The target is a RelE/ParE family toxin from a type II toxin-antitoxin system in Geminocystis: MSLLIRVSTKASQDLEDLFNYLARENESIAFKFFDSSRETIALLAKMPNLGKSCQIANPKLKGLRQYRFKGFNKFLVFYFVSDNLLIIVRVLQGNRDIETILNKE

The starting design is a 77-residue minibinder: MIEEFIKKAREYLEFLKNNPELFENDEFDVYYSVVYYLFKAEMALKKTEDEELKEKLKDLIEEIKDYIKEERKKEDQ

The two are predicted to dock like this:
Amino acid sequence: MSLLIRVSTKASQDLEDLFNYLARENESIAFKFFDSSRETIALLAKMPNLGKSCQIANPKLKGLRQYRFKGFNKFLVFYFVSDNLLIIVRVLQGNRDIETILNKE
Amino acid sequence: MIEEFIKKAREYLEFLKNNPELFENDEFDVYYSVVYYLFKAEMALKKTEDEELKEKLKDLIEEIKDYIKEERKKEDQ
């Protein structure tokens, strides 16, 4: 049984930005990332507890988890479950200041 | 090949516009399908030398971006 998936506006923008970033160097890699992102998010909808819990002060993000994209371990998806929804909050490179970025949500 | 791609992309986009309940019920799969067309169109635009095809691709890209923008506003509200 799979959760319904909701991709937030910011997560959607994150995905587009990352795709275009990769495509400037190699279009084939960018489409592999596109495929990986779809596959990984679909997997999380089936197994939402796979991701690691995040300790974030922002109360809007209680229960936030993170997971690395298959084949693209530099990129993280941040998500939580609310009712029967898997809500994709952000997609970020792991080298960024994640706590600061997420606390502004 | 490019002309057929443009035709298919426009047909799909028109189908979605005429059937908005499909997006509401299958948001994730529809989102990824639309973004796939966007990225393919952008890559085709970079490679195409035919000015008429370039213009058609630019029009398609703008139409797709407008569709995505409007659907994102709905989701954030």

The site spans two target helices and a neighbouring strand. It offers an aromatic patch (F19, F31, F34), small polar residues (T9, S12, S37) and scattered charges (R6, E16, E27, D35, R38). The binder lays its second helix across this surface, with its third helix near target R6 and T9.

Every structure and binding effect here is computed, not measured. Mutations always refer to the binder, and each mutant is built on and compared with the running best, initially the starting design.

True or false: Y31L + R72E would cost the binder some binding. Binder Y31 and R72 both hydrogen bond to target S12, and R72 also bonds to the backbone of T9.

Result: True, predicted binding falls sharply, and no reliable pose emerges. Leucine lacks tyrosine's hydroxyl, and glutamate puts a negative charge near target E16. Either could be responsible.

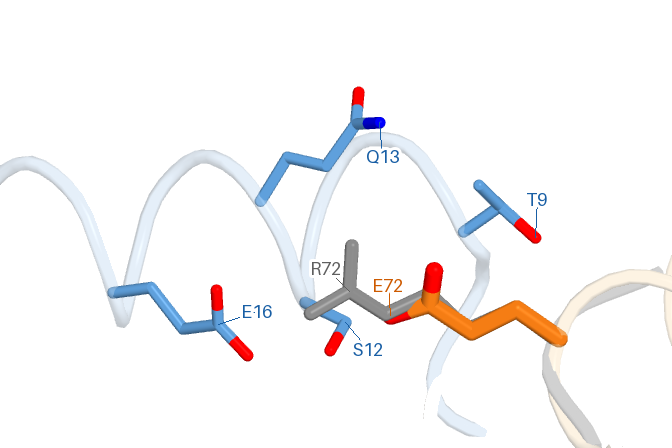
R72E overlaid on the earlier pose near target T9, S12 and E16, with the old side chain gray, the new one orange and target residues blue. Throughout, dashed lines are the polar contacts of just the one model drawn; some don't hold up in repeat predictions, and the text doesn't count them.

What happens to binding with Y36R + R72H? Binder Y36 rests on target F31 and F34, while R72 bonds to T9 and S12.

Result: It likely goes up, and this becomes the running best. R36 still touches target F31 and adds a salt bridge to D35, while H72 simply packs against T9. The new charge pair may help, but the two mutations cannot be separated. Evidently R72's hydrogen bonds are dispensable.

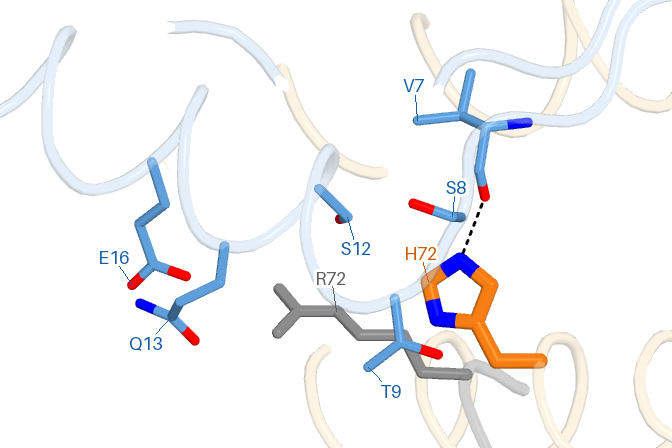
R72H beside target V7, T9 and S12.

How does E27P affect the bound state? In the running best, binder E27 has no consistent contact with the target.

Result: The modelled bound state is essentially unaltered, and the mutation is not kept. Proline makes no lasting contact either, and is probably tolerated because it sits near the start of the second helix.

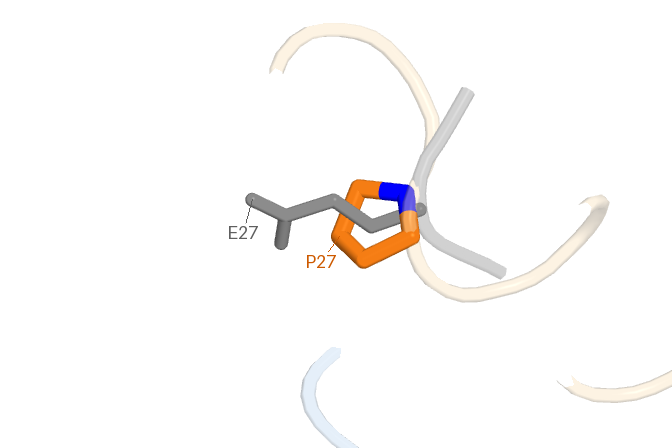
E27P, with no target residue close enough to draw.

How does binding shift, if at all, with D29W + K47R? Binder D29 forms a salt bridge with target R38, and K47 forms one with target E27.

Result: Predicted binding shifts far downward. R47 keeps its bridge, whereas W29 lies against target R38 and A42 with no charge to offer. Losing that pairing is the likelier cause, though neither mutation is tried alone.

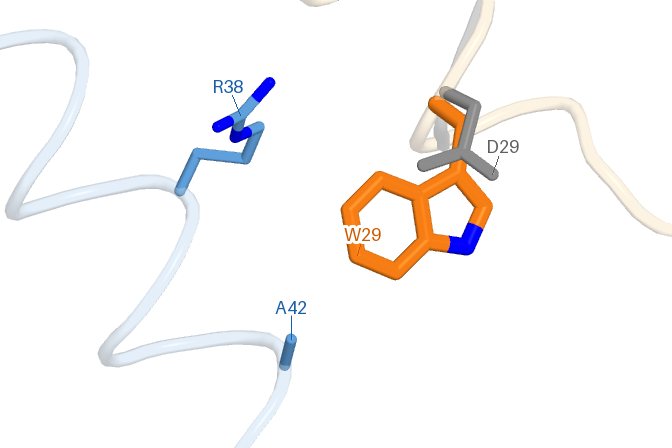
D29W next to target R38 and A42.

Does V35T + E75Y hurt binding? Binder V35 touches target F34, and E75 lies against target R6.

Result: No, it is predicted to help, and both mutations join the running best. T35 and Y75 keep the same partners. An aromatic ring may make a better surface for arginine to lie on, but the contacts don't reveal which mutation matters.

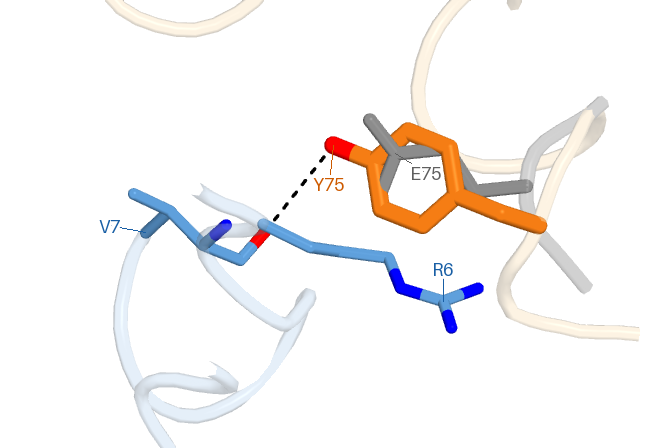
E75Y alongside target R6 and V7.

True or false: E42M would weaken binding. Binder E42 only grazes target N20.

Result: False; the design gains predicted binding and becomes the running best. M42 just brushes target E16 and N20, but elsewhere binder M43 now reaches F19 and K65 forms a salt bridge with E16. Removing a negative charge near E16 plausibly eases repulsion and lets these neighbours settle in.

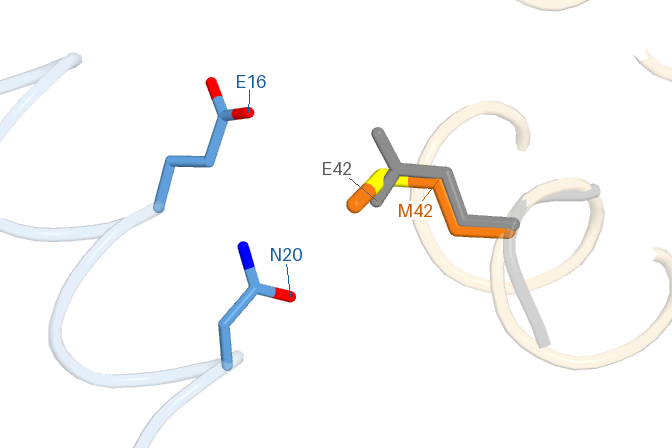
M42, introduced by E42M, near target E16 and N20.

What happens to binding in the M43Q mutant? Binder M43 nestles against target F19, A23, E27 and F31.

Result: It likely stays put, so methionine remains. Q43 keeps target F19 and E27 but lets go of A23 and F31, suggesting that those contacts contribute little.

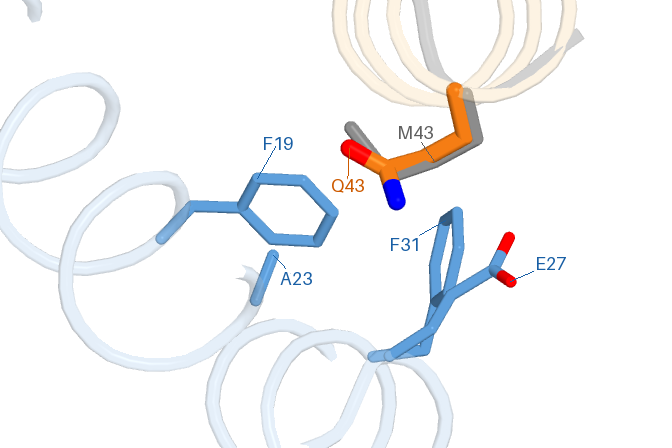
M43Q among target F19, A23, E27 and F31.

How would you characterise the impact of F39M? Binder F39 sits in the aromatic patch, touching target F19, F31 and F34 as well as E16.

Result: The bound state is predicted to be destabilised. M39 still reaches the aromatic residues but loses E16, and a new contact between binder R36 and target F34 does not compensate. A flat, rigid ring probably fills this space better than a flexible chain.

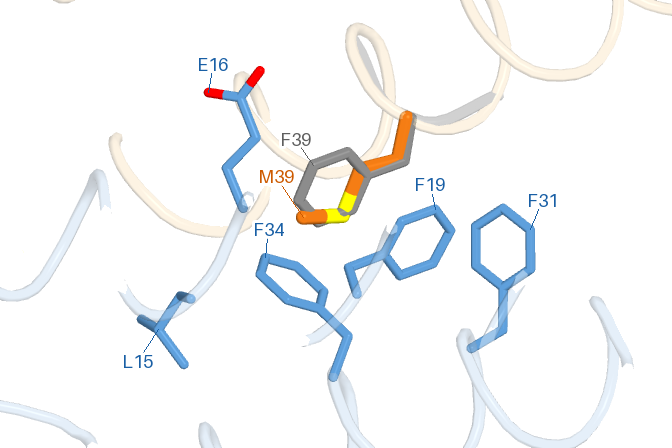
F39M facing target E16, F19, F31 and F34.

Does binding shift with E27P on the present running best? Here binder E27 leans on target R6 and forms a salt bridge with it.

Result: It doesn't shift appreciably in the model, and E27 stays. Proline gives up R6 and only skims target I5, so this bridge seems to be worth little.

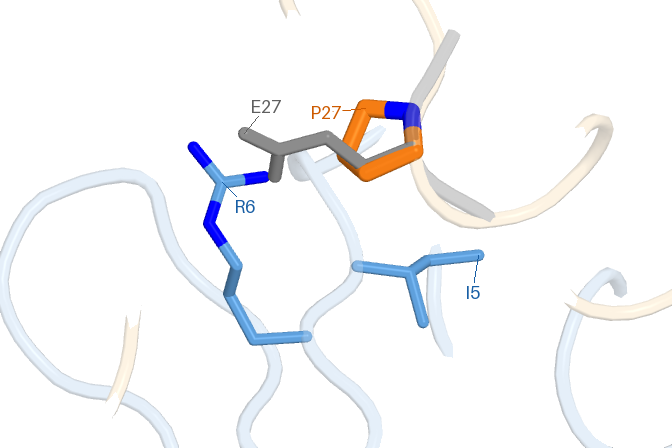
E27P near target I5 and R6.

Does E27P + Y31W hurt binding? Binder E27 pairs with target R6, while Y31 packs against V7 and S12 and hydrogen bonds to S12.

Result: Yes, predicted binding suffers. P27 again skims target I5. W31 keeps the S12 bond and reaches further, to L15 and F34, while binder Y32 trades its hydrogen bond with target S37 for one with D35. Since E27P alone is neutral, suspicion falls on tryptophan, whose bulk may push its neighbours out of place.

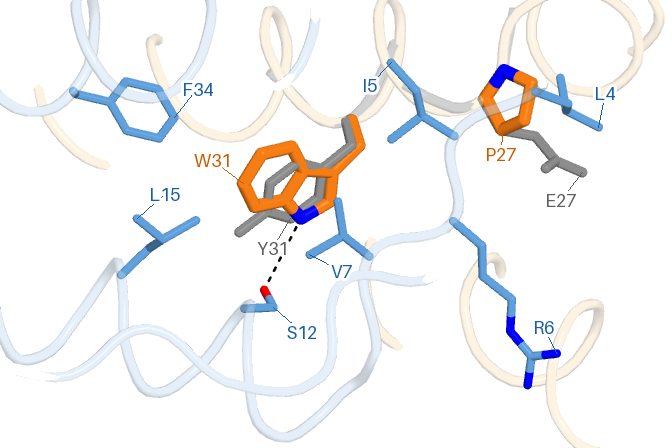
Y31W and E27P with target I5, R6, V7, S12, L15 and F34.

True or false: L22V + Y31W would cost some binding. Binder L22 lies in a loop with no regular target contact, and Y31 sits against target V7 and S12.

Result: True, the model loses binding. V22 stays clear of the target, and W31 again spreads onto L15 and F34. Binder Y32 makes the same switch from S37 to D35, and H72 slips off target T9. The repeat points to tryptophan, and shows that more contact need not mean a better fit.

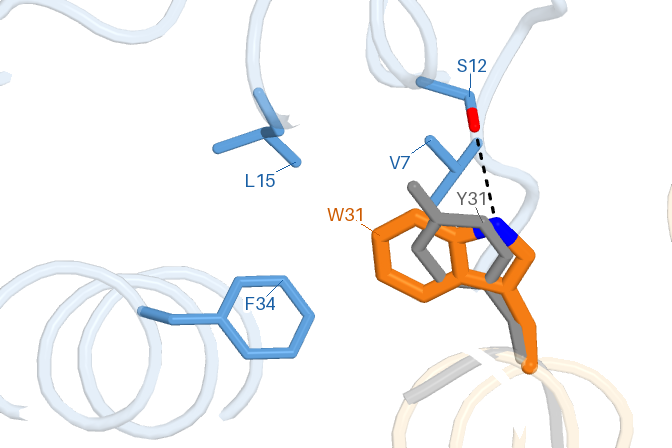
Y31W against target V7, S12, L15 and F34.

What happens with M43Q + K65R? Binder M43 touches target F19, A23, E27 and F31, and K65 pairs with E16.

Result: Binding likely stays put, and neither mutation is kept. Q43 again holds only target F19 and E27, and R65 preserves the salt bridge, as expected for an exchange of positive residues.

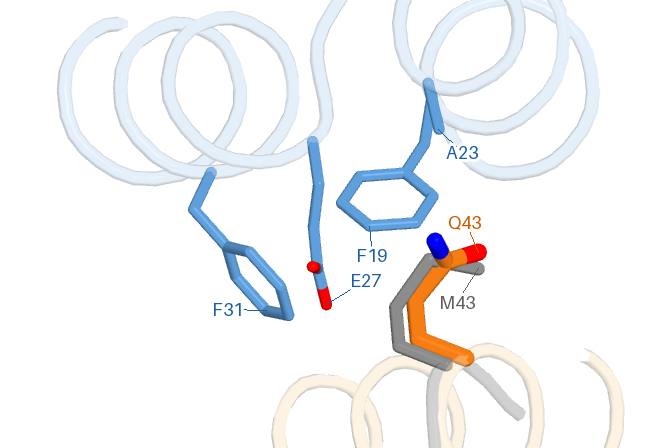
M43Q in the double mutant, with target F19, A23, E27 and F31.

How does L22V + M43Q affect the bound state? Binder L22 is away from the interface, while M43 lies at the edge of the aromatic patch.

Result: The predicted bound state is about the same, so the running best stands. V22 makes no steady contact, and Q43 behaves as before. That L22V is harmless here strengthens the case against Y31W.

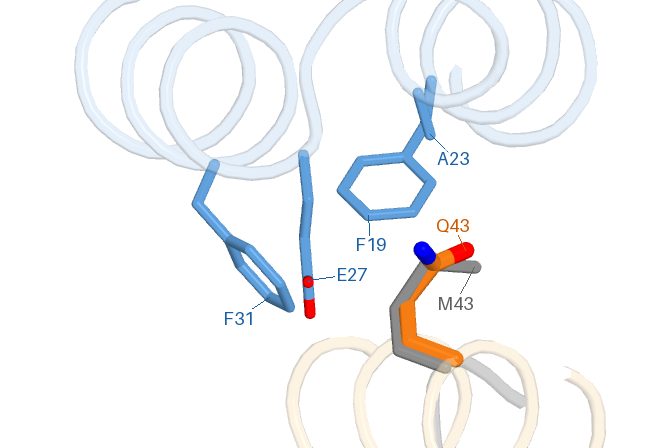
M43Q beside target F19, A23, E27 and F31.

How does binding shift, if at all, with T35S + R36Y? Binder T35 touches target F34, and R36 packs on F31 while pairing with D35.

Result: Predicted binding barely moves, and the pair is not adopted. S35 still touches target F34. The restored Y36 covers F31 and F34 and hydrogen bonds to D35, and binder Y32 gains a bond to the backbone of target R38. These may make up for the lost salt bridge.

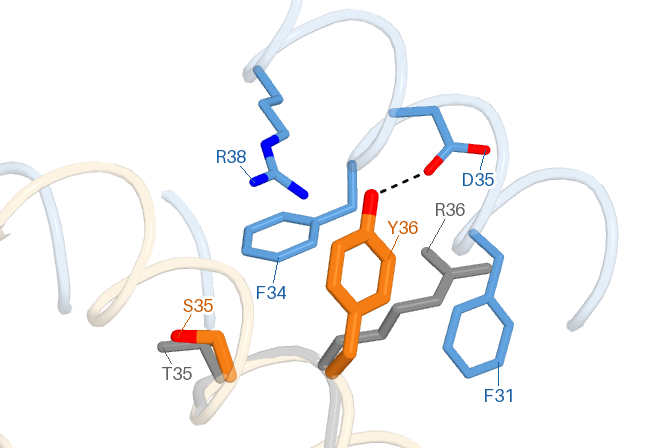
R36Y and T35S near target F31, F34, D35 and R38.

Does R36L + D76N hurt binding? Binder R36 engages target F31 and D35, and D76 hydrogen bonds to T9.

Result: No, predicted binding is essentially unchanged, and the running best stands. L36 packs against target F31 and F34, N76 hardly reaches T9, and binder H72 loses T9 too. Added hydrophobic packing may offset the polar losses, or those interactions may simply be minor.

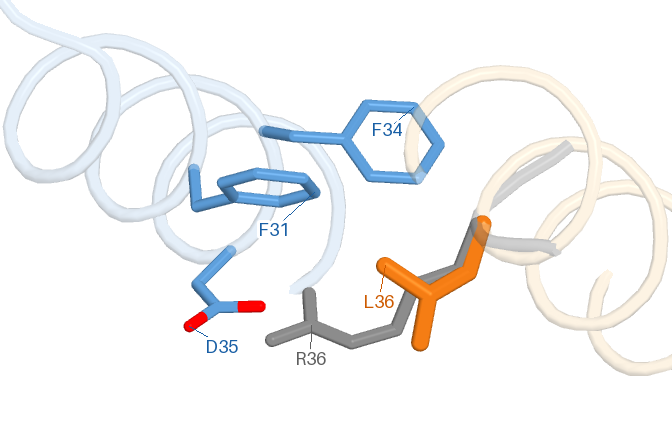
R36L by target F31, F34 and D35.

True or false: K65R alone would cost some binding. Binder K65 forms a salt bridge with target E16.

Result: False; predicted binding is retained, with no gain to justify replacing lysine. R65 makes the same bridge, so either positive side chain appears to serve.

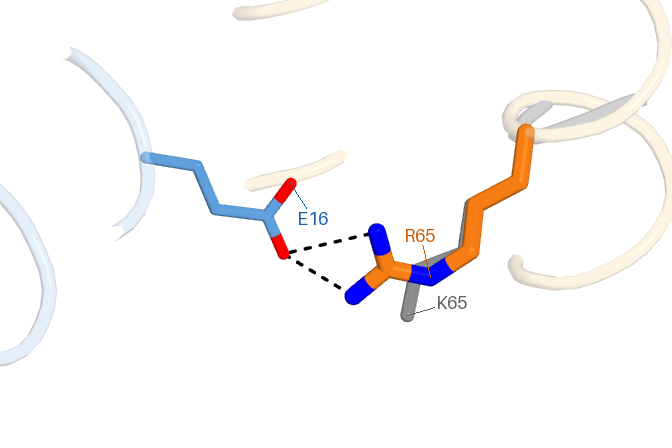
K65R opposite target E16.

The overall best carries Y36R + R72H + V35T + E75Y + E42M. It has a confidently modelled interface and is predicted to bind far better than the starting design: MIEEFIKKAREYLEFLKNNPELFENDEFDVYYSVTRYLFKAMMALKKTEDEELKEKLKDLIEEIKDYIKEEHKKYDQ

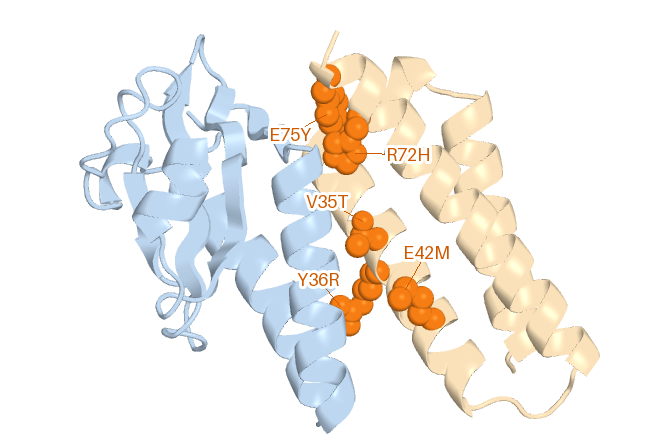
The final complex, with the target pale blue, the binder pale orange and side chains that differ from the start as orange spheres.

So what does this target want? The predictions favor a helix that sets phenylalanine at binder position 39 into the target's F19, F31 and F34 patch, and tyrosine at 31 against V7 and S12. Binder F28 and Y32, never mutated, extend this surface toward target I5, S37 and R38. Around it, the favored design places aspartate at 29 opposite target R38, and positive residues at 47 and 65 opposite target E27 and E16. Position 42, also near E16, does better with uncharged methionine than with glutamate.

Binder T35, H72 and Y75 each arrive in a favorable pair, so their individual worth is uncertain. Positions 22, 27, 43 and 76 look forgiving, and 36 accepts arginine, tyrosine or leucine, all of which pack against target F31. The predictions argue against methionine at 39, tryptophan at 31, and the combinations Y31L + R72E and D29W + K47R.